This document concerns a small designed binder and its target, an HTH marR-type domain-containing protein from Endozoicomonas, shown here as a sequence that may be only one domain of it. MarR-type proteins are typically transcription regulators that bind DNA through a winged helix-turn-helix fold. Structures and outcomes alike are computed here, so every binding effect below is a model's prediction, not a laboratory finding.

Target sequence: MSQQAKQLYDALVTLSHNFSTNCCESSQCEEFSLIDYLALRSIQNQPRCSIQTIGQALGFTKSGATRVVKRLEARDMVNICVNPDDSRIRCLSLTELAEECLQSVVSIQEKRIDKLLKKMEPEAAKQLAKGLQTLVQHLK

Starting binder, 64 residues: SDEEREAFYEFLFDFDDDDDEFSREAADFLKENFSGDERQDLADYFEYAYGYFINSEAFWAALA

In silico complex, binder last:
Amino acid sequence: MSQQAKQLYDALVTLSHNFSTNCCESSQCEEFSLIDYLALRSIQNQPRCSIQTIGQALGFTKSGATRVVKRLEARDMVNICVNPDDSRIRCLSLTELAEECLQSVVSIQEKRIDKLLKKMEPEAAKQLAKGLQTLVQHLK
Amino acid sequence: SDEEREAFYEFLFDFDDDDDEFSREAADFLKENFSGDERQDLADYFEYAYGYFINSEAFWAALA
């Protein structure tokens, strides 16, 4: 096992803990749970996707996916619609409010991360961002 | 009928009970409300739209 793998694993555990406690604040609406936030981002990235697509992307069971979607619909974050090309298919899309709420979450988190990166040497921060992007691309 | 098919689509989407029962409940709905080629078409739809969540072998056994 490489020394780099050990060091990275230890760092990822700490980062995951810190991220999970404050990930998803919004200035535009109530805070999201991490699970609800991830569902919204998945729908944002896959417009008019099915509930199966969300379940597969996030590892949900059918009941879990339905509960998340219904909870978000009740908050006016998600619309459930019929596919115009196939009326059998229920599609998921974000409301305009959800898009605004998500933009607020991203803005808040980018500010927090920018402050952390400014405590690093500029070149190290660049290499960190580049390296993490590459690592994430290889996860699937 | 169109109404029965829409009821099936809504039932499947809204199902949020015991995940182990999803396939059986879908199969029971089909057996109670549809027959022949229509039942087969809707069974194929179910597997297409929800296959990630289910054990397909168990579903087809329940439908038989």
């Amino acid at each position: 096992m490489s020394q780099q793998a050990k060091q990275l694993y230890d760092a990822l555990v700490t980062l995951s803990h810190n991220f999970s406690t404050n990930c998803c604040e919004s200035s535009q609406c109530e805070e999201f749970s991490l699970i609800d936030y991830l569902a919204l981002r998945s729908i944002q990235n896959q417009p008019r996707c099915s509930i199966q697509t969300i379940g597969q992307a996030l590892g949900f069971t059918k009941s879990g996916a339905t509960r998340v979607v219904k909870r978000l619909e009740a908050r006016d974050m998600v619309n459930i619609c019929v596919n115009p090309d196939d009326s059998r298919i229920r599609c998921l899309s974000l409301t305009e409010l959800a898009e605004e709420c998500l933009q607020s979450v991203v803005s808040i988190q980018e500010k927090r991360i920018d402050k952390l990166l400014k405590k690093m040497e500029p070149e190290a921060a660049k290499q960190l961002a580049k390296g993490l992007q590459t690592l994430v691309q290889h996860l699937k | 009928s169109d109404e029965e098919r829409e009821a099936f689509y809504e039932f499947l989407f809204d199902f949020d009970d015991d995940d182990d029962e999803f396939s059986r409940e879908a199969a029971d709905f089909l057996k109670e409300n549809f027959s022949g080629d229509e039942r087969q078409d809707l069974a194929d739809y179910f597997e297409y739209a929800y296959g990630y969540f289910i054990n397909s072998e168990a579903f087809w056994a329940a439908l038989a």

The target's site combines three surfaces. Ile51, Val69 and Ile80 offer nonpolar contact; Lys62, Arg67, Lys70, Arg88 and Arg90 supply positive charge; and Gln52, Gly55, Thr61 and Ser63 add polar groups and exposed backbone. The starting binder meets them with three helices. On helix 1, Phe13 packs on Ile51, Lys70, Ile80 and Arg90, while Glu6 and Asp14 form salt bridges with Arg90 and Lys70. In the loop that follows, Phe15 and Asp16 make backbone hydrogen bonds, and at the start of helix 2, Asp19 bonds to Thr61 and Ser63. On helix 3, Tyr45 meets Arg88, and Tyr50 and Phe53 pack around Ile51 and Lys62. Each trial below replaces three binder residues together in the best design so far, called the parent.

Trial 1 places serine in place of Phe13, glycine in place of Asp16 and leucine in place of Tyr50. Applied to this binder, the set is predicted to yield a much looser binder of the target, and the parent stays. Phe13 and Tyr50 both pack on Ile51, and Asp16 packs on Ser63 and Thr66. The variant has no reliable predicted pose, so its own contacts are unknown. A likely factor is lost bulk, since all three new side chains are smaller.

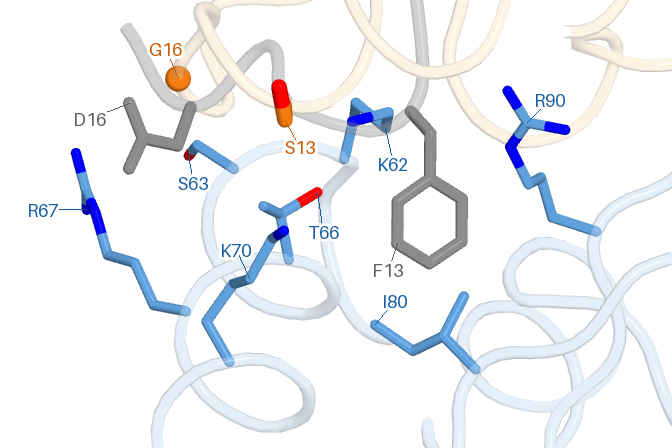
Serine in place of Phe13 and glycine in place of Asp16, laid onto the earlier design's pose, with the old side chains gray, the new ones orange and target residues including Lys62, Thr66 and Arg90 blue. Dashes in these pictures mark polar contacts in a single prediction; the text goes by what most predictions agree on, which may be fewer bonds.

Trial 2 places proline in place of Leu12 and aspartate in place of both Tyr48 and Tyr50. As a result, predicted affinity falls sharply, and the parent is kept. Leu12 and Tyr48 contribute backbone hydrogen bonds, to the target's Lys62 and Gln52, while Tyr50 packs its ring on Ile51 and Lys62. The model settles on no dependable placement for the variant. Proline fits poorly within a helix, which may be part of the trouble.

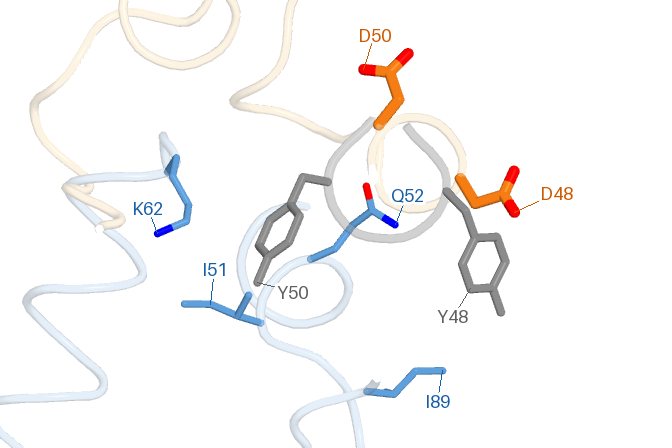
Aspartate in place of Tyr48 and Tyr50, laid onto the earlier design's pose, near the target's Ile51, Gln52, Lys62 and Ile89.

Trial 3 places histidine in place of Glu6, leucine in place of Phe13 and asparagine in place of Tyr52. In comparison to the parent, the binder carrying them shows a large predicted loss of affinity, and the parent remains. Glu6 pairs with the target's Arg90, and Tyr52 packs on Gln52, Gly55 and Gln56. No trustworthy interface is predicted for the replacements. Histidine cannot supply glutamate's negative charge to Arg90, a plausible contributor, though the three changes are not separated.

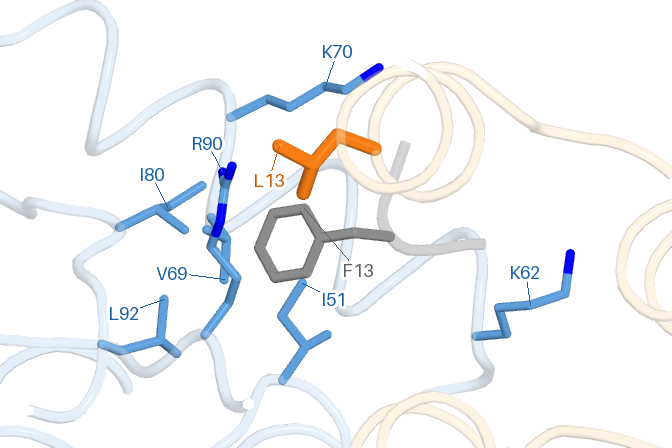
Leucine in place of Phe13, beside target residues including Ile51, Val69, Ile80 and Arg90.

Trial 4 places aspartate in place of Glu6, isoleucine in place of Phe15 and glutamate in place of Tyr45. The combination is worth a look, because it is predicted to impair binding severely; the parent is retained. Here the contacts can be read. Asp6 pairs with Arg88 instead of Arg90, Ile15 keeps its backbone bond to Lys62 but loses the one to Thr66, and Glu45 packs on Ile89 in place of Tyr45's contacts with Arg88. New contacts, including a salt bridge from Asp16 to Arg67, do not compensate. Losing the aromatic ring at position 45 may matter.

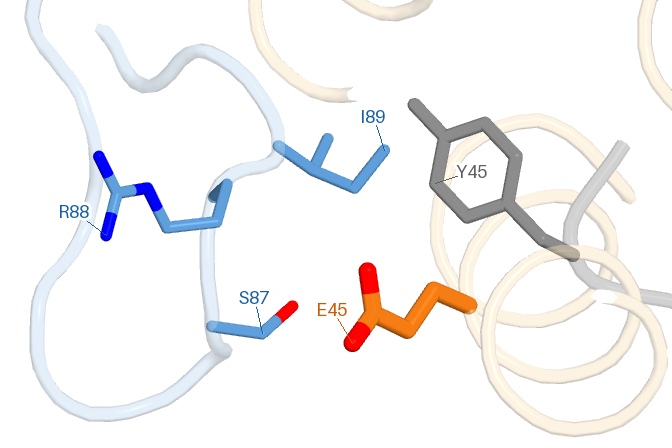
Glutamate in place of Tyr45, near the target's Ser87, Arg88 and Ile89.

Trial 5 places tryptophan in place of Asp14, threonine in place of Asp17 and tyrosine in place of Phe53. The model's verdict is that the set appears to boost binding plainly, and this design becomes the parent. Trp14 gives up the salt bridge with Lys70 but packs on Val69, Lys70, Glu73 and Ile80, and Asp16 now pairs with Lys70. Tyr53 keeps Phe53's packing and adds side-chain hydrogen bonds to the backbone of Ile51 and Gly55. Position 17 makes only slight contact either way. Trp14's broad nonpolar surface is a reasonable explanation, but the trial does not isolate it.

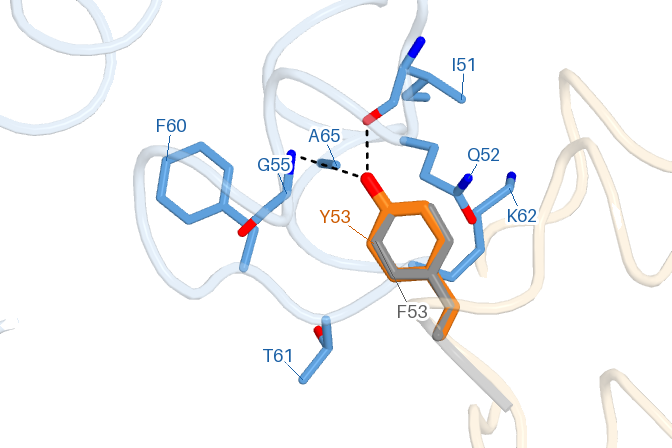
Tyrosine in place of Phe53, surrounded by target residues including Ile51, Gln52, Gly55, Thr61 and Lys62.

Trial 6 places phenylalanine in place of Tyr9, glutamate in place of Asp19 and asparagine in place of Phe22. Applied to the parent, the set strongly disfavors binding by prediction, and is not carried forward. Tyr9 packs on Arg88, Phe22 packs on Lys62, and Asp19 hydrogen-bonds to Thr61, Ser63 and nearby target backbone. The variant's pose is too uncertain to read. Glutamate keeps aspartate's charge but is longer, so it may not fit the same bonds.

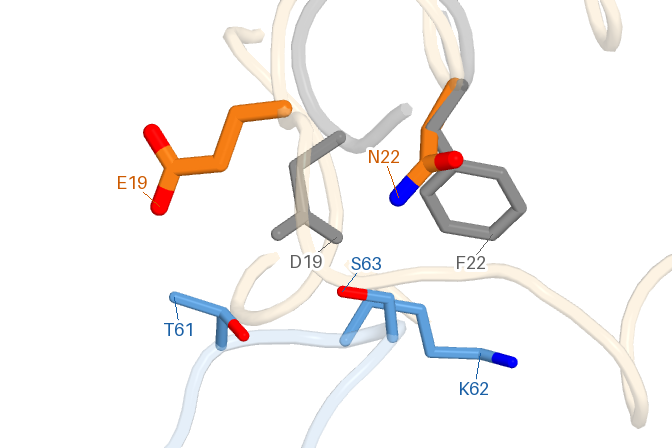
Glutamate in place of Asp19 and asparagine in place of Phe22, laid onto the earlier design's pose, by the target's Thr61, Lys62 and Ser63.

Trial 7 places isoleucine in place of Tyr9, glutamate in place of Phe13 and leucine in place of Gly51. Applied to this binder, these are predicted to yield a far looser binder, and the parent stands. Phe13 now packs on Ile51, Val69, Ile80 and Arg90, and Gly51 makes a backbone bond to the target's Gln52. What replaces these contacts cannot be said with confidence. Glutamate could in principle attract Arg90, but its charge probably suits the nonpolar neighbors badly.

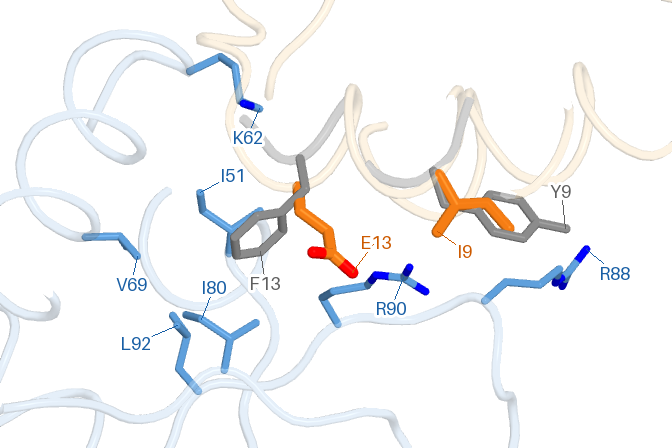
Isoleucine in place of Tyr9 and glutamate in place of Phe13, laid onto the earlier design's pose, near target residues including Ile51, Val69, Arg88 and Arg90.

Trial 8 places aspartate in place of Thr17, phenylalanine in place of Tyr45 and phenylalanine in place of Tyr53. As a result, predicted affinity plainly increases, and this design becomes the parent. Phe45 still packs on Arg88 and Ile89 but loses Tyr45's side-chain bond to the backbone of Arg88. Phe53 likewise keeps its packing and loses two bonds. Ala49 regains a backbone bond to Gln52. The contacts do not clearly explain the gain; they suggest only that the tyrosine hydroxyls are dispensable in this setting.

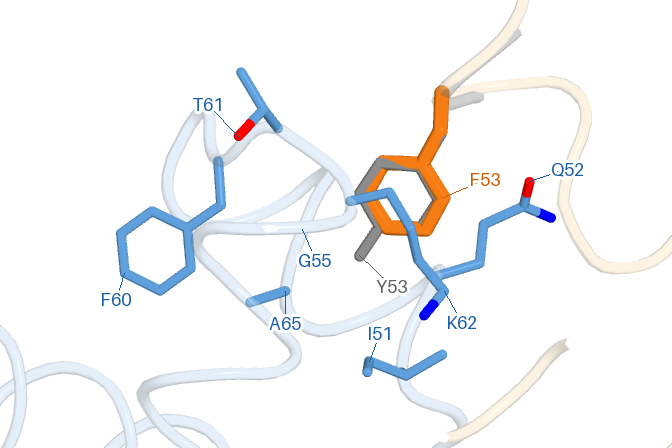
Phenylalanine in place of Tyr53, with target residues including Ile51, Gln52, Gly55, Thr61 and Lys62.

Trial 9 places glycine in place of Phe15, isoleucine in place of Asp19 and tyrosine in place of Phe45. In comparison to the parent, the binder carrying them shows a large predicted loss of affinity, so the parent is unchanged. Gly15 retains the backbone bonds to Lys62 and Thr66, and Tyr45 recovers its bond to the backbone of Arg88. Ile19, however, has no stable contact with the target. Its nonpolar side chain cannot replace aspartate's hydrogen bonds, the likeliest cause in view.

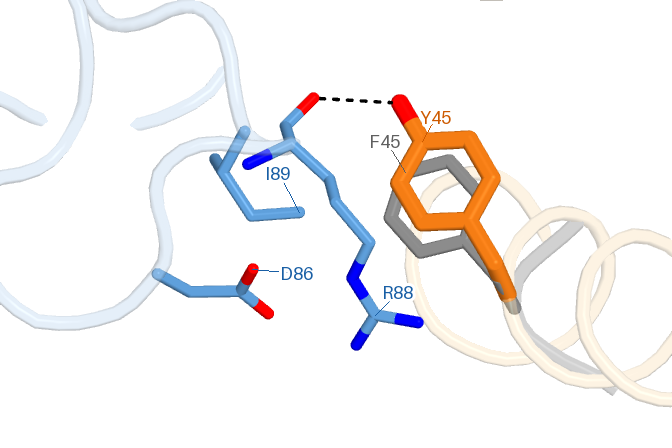
Tyrosine in place of Phe45, near the target's Asp86, Arg88 and Ile89.

Trial 10 places lysine in place of Phe13, alanine in place of Phe15 and tryptophan in place of Tyr50. The set is worth a look, because it is predicted to impair binding greatly; the parent is kept. Phe13 and Tyr50 share packing on Ile51, and Phe15 bonds through its backbone to Lys62 and Thr66. No clear pose emerges for the variant. Lysine would bring positive charge close to Arg90, a probable source of repulsion.

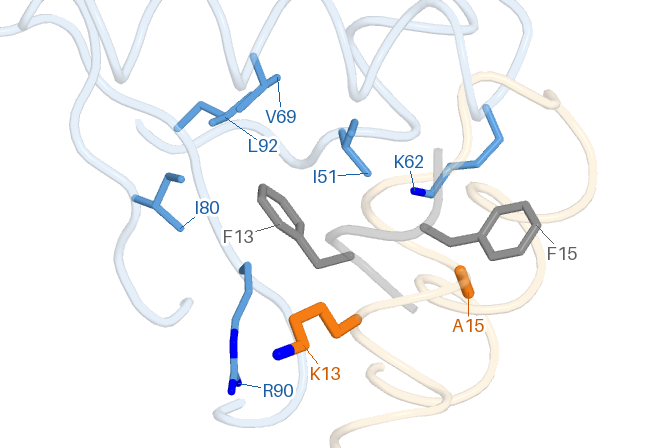
Lysine in place of Phe13 and alanine in place of Phe15, laid onto the earlier design's pose, with target residues including Ile51, Lys62, Val69 and Arg90.

Trial 11 places tryptophan in place of Leu12, histidine in place of Phe13 and aspartate in place of Phe45. By the model's estimate, the set appears to compromise binding badly, and the parent remains. Leu12 makes a backbone bond to Lys62, while Phe45 packs on Arg88 and Ile89. The new interface is unresolved. Aspartate could attract Arg88, yet it offers no aromatic surface, which may count against it here.

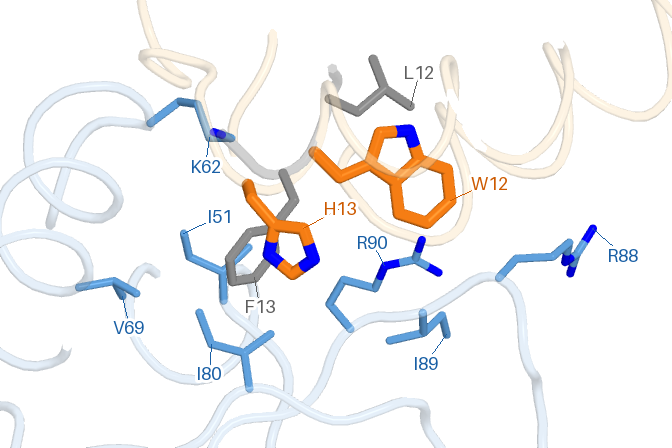
Tryptophan in place of Leu12 and histidine in place of Phe13, laid onto the earlier design's pose, near target residues including Ile51, Lys62, Ile80 and Arg90.

Trial 12 places histidine in place of Trp14, leucine in place of Phe45 and histidine in place of Ala49. Applied to the parent, these strongly disfavor binding in the prediction, and the parent holds its place. Trp14 spans Val69, Lys70, Glu73 and Ile80, and Ala49 makes a backbone bond to Gln52. The model gives no firm picture of the replacements. Histidine is smaller and more polar than tryptophan, so it probably covers this patch less well.

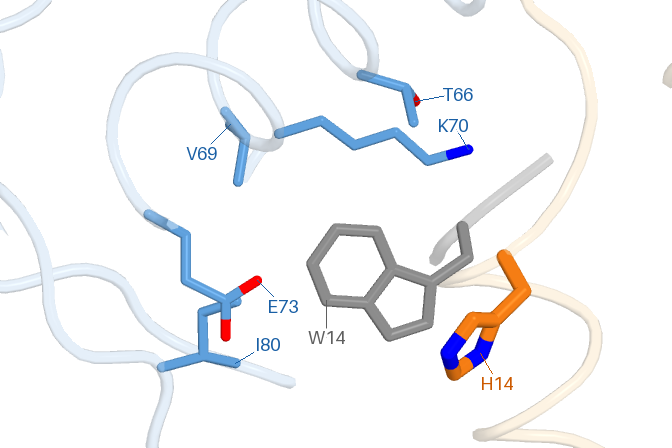
Histidine in place of Trp14, laid onto the earlier design's pose, by the target's Thr66, Val69, Lys70, Glu73 and Ile80.

Trial 13 places serine in place of Glu10, methionine in place of Phe13 and tyrosine in place of Phe22. Applied to this binder, they are predicted to yield a much looser binder, and the parent stays. Glu10 has a salt bridge with Arg90; Ser10 finds no lasting contact. Met13 holds Ile51 and Arg90 but loses Val69, Ile80 and the backbone bond to Thr66. Tyr22 still packs on Lys62. The missing charge at position 10 and poorer packing at 13 are both plausible causes.

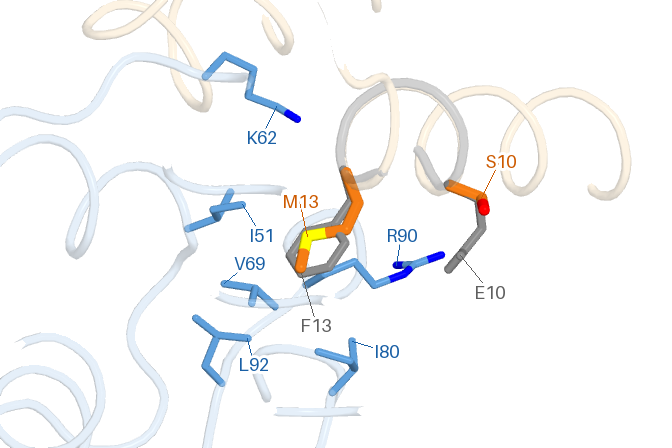
Serine in place of Glu10 and methionine in place of Phe13, near target residues including Ile51, Val69, Ile80 and Arg90.

Trial 14 places glutamine in place of Asp16, arginine in place of Tyr50 and histidine in place of Gly51. As a result, predicted affinity decreases greatly, and the parent is retained. Asp16 packs on Thr66, bonds through its backbone to Arg67 and forms a salt bridge with Lys70. The variant's contacts cannot be assigned. Glutamine lacks the charge for that salt bridge, and arginine would sit near the like-charged Lys62; either may contribute.

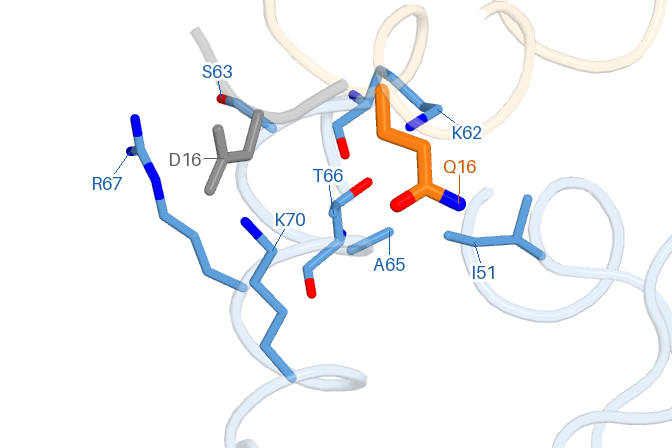
Glutamine in place of Asp16, laid onto the earlier design's pose, with target residues including Ser63, Thr66, Arg67 and Lys70.

Trial 15 places glycine in place of Asp17, tyrosine in place of Phe45 and tryptophan in place of Phe53. In comparison to the parent, the binder carrying them shows a plain predicted loss of affinity, and is set aside. Trp53 keeps all of Phe53's packing and adds a side-chain bond to the backbone of Phe60, while Tyr45 regains its bond to the backbone of Arg88. Asp19, though unchanged, loses its hydrogen bonds to the side chains of Thr61 and Ser63. That loss may outweigh the gains, but its origin is unclear.

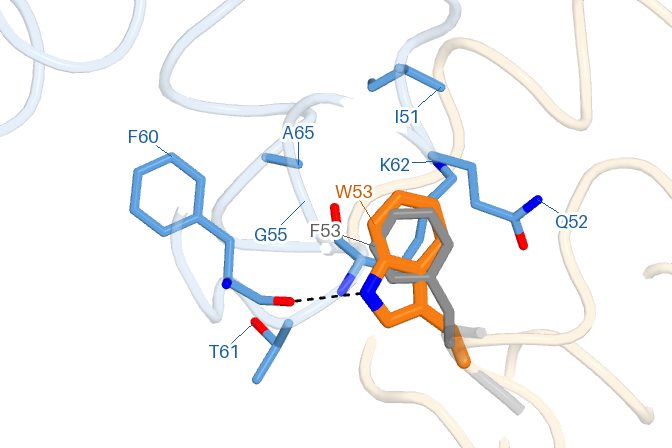
Tryptophan in place of Phe53, among target residues including Ile51, Gly55, Phe60, Thr61 and Lys62.

Trial 16 places isoleucine in place of Tyr9, asparagine in place of Phe15 and methionine in place of Phe22. The set is worth a look, because it is predicted to impair binding severely; the parent is unchanged. Tyr9 packs on Arg88 and Phe22 on Lys62, and Phe15 holds Lys62 and Thr66 through its backbone. The replacement contacts remain undefined. All three edits remove an aromatic ring, which may weaken packing against the positively charged side chains.

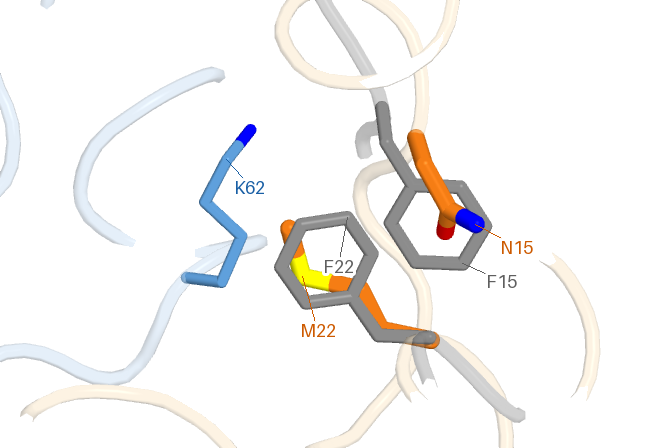
Asparagine in place of Phe15 and methionine in place of Phe22, laid onto the earlier design's pose, near the target's Lys62.

Trial 17 places isoleucine in place of Asp16, phenylalanine in place of Tyr50 and valine in place of Phe53. The model's reading is that the set appears to compromise binding heavily, and the parent is kept. Phe53 packs on six target residues, from Ile51 to Ala65, and Asp16 pairs with Lys70. No pose is secure enough to show what the variant does instead. Valine is much smaller than phenylalanine, and isoleucine carries no charge, so both contacts are likely weakened.

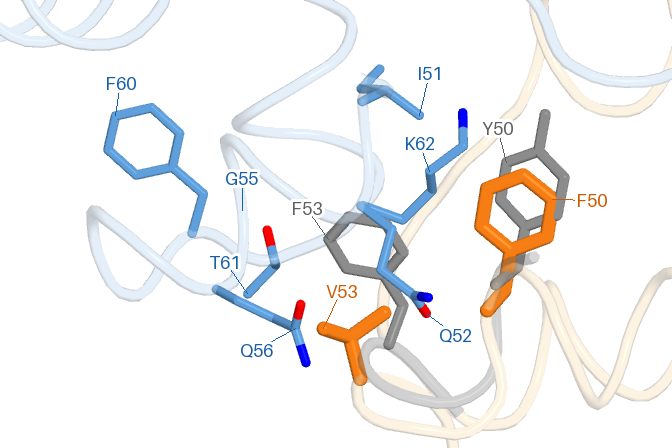
Phenylalanine in place of Tyr50 and valine in place of Phe53, laid onto the earlier design's pose, by target residues including Ile51, Gln52, Gly55 and Lys62.

The best design overall is the one from trial 8. It is predicted to bind far better than the starting binder, from which it differs at just two positions: Trp14 replaces aspartate and Phe45 replaces tyrosine.

Final binder: SDEEREAFYEFLFWFDDDDDEFSREAADFLKENFSGDERQDLADFFEYAYGYFINSEAFWAALA

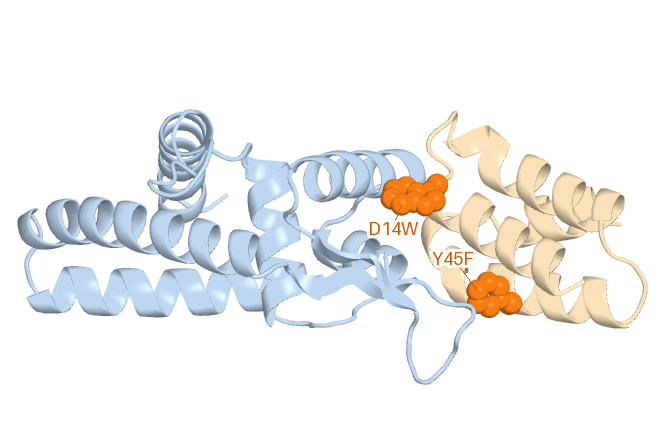
The whole final complex, with the target pale blue, the binder pale orange and the side chains that differ from the start shown as orange spheres.

What the predictions favor is an aromatic core framed by well-placed negative charge. Phe13 is central: serine, leucine, glutamate, lysine, histidine and methionine there all arrive in sets that fare far worse, though never alone. Position 53 wants a large aromatic side chain. Phenylalanine and tyrosine both appear in improved designs, tryptophan comes with a plain loss and valine with a large one. Position 14 favors tryptophan over the original aspartate, with the caveat that its gain came in company. At position 45 an aromatic ring facing Arg88 and Ile89 looks preferable to glutamate, aspartate or leucine; phenylalanine may edge out tyrosine, but no trial isolates that. Tyr50 is best left alone, since even phenylalanine there belongs to a failing set.

Around this core, acidic residues should answer the target's positive charges: Glu6 and Glu10 toward Arg90, and Asp16 toward Lys70. Asp19 serves Thr61 and Ser63 through hydrogen bonds, and neither glutamate nor isoleucine fares well in its place. Helix 3 should also keep the backbone bonds to Gln52 made from positions 48, 49, 51 and 52. The choices to avoid are small or charged side chains at Phe13, loss of the acid at 16 or 19, and proline within helix 1. Since every trial changed three residues together, these are preferences to test one at a time, not settled rules.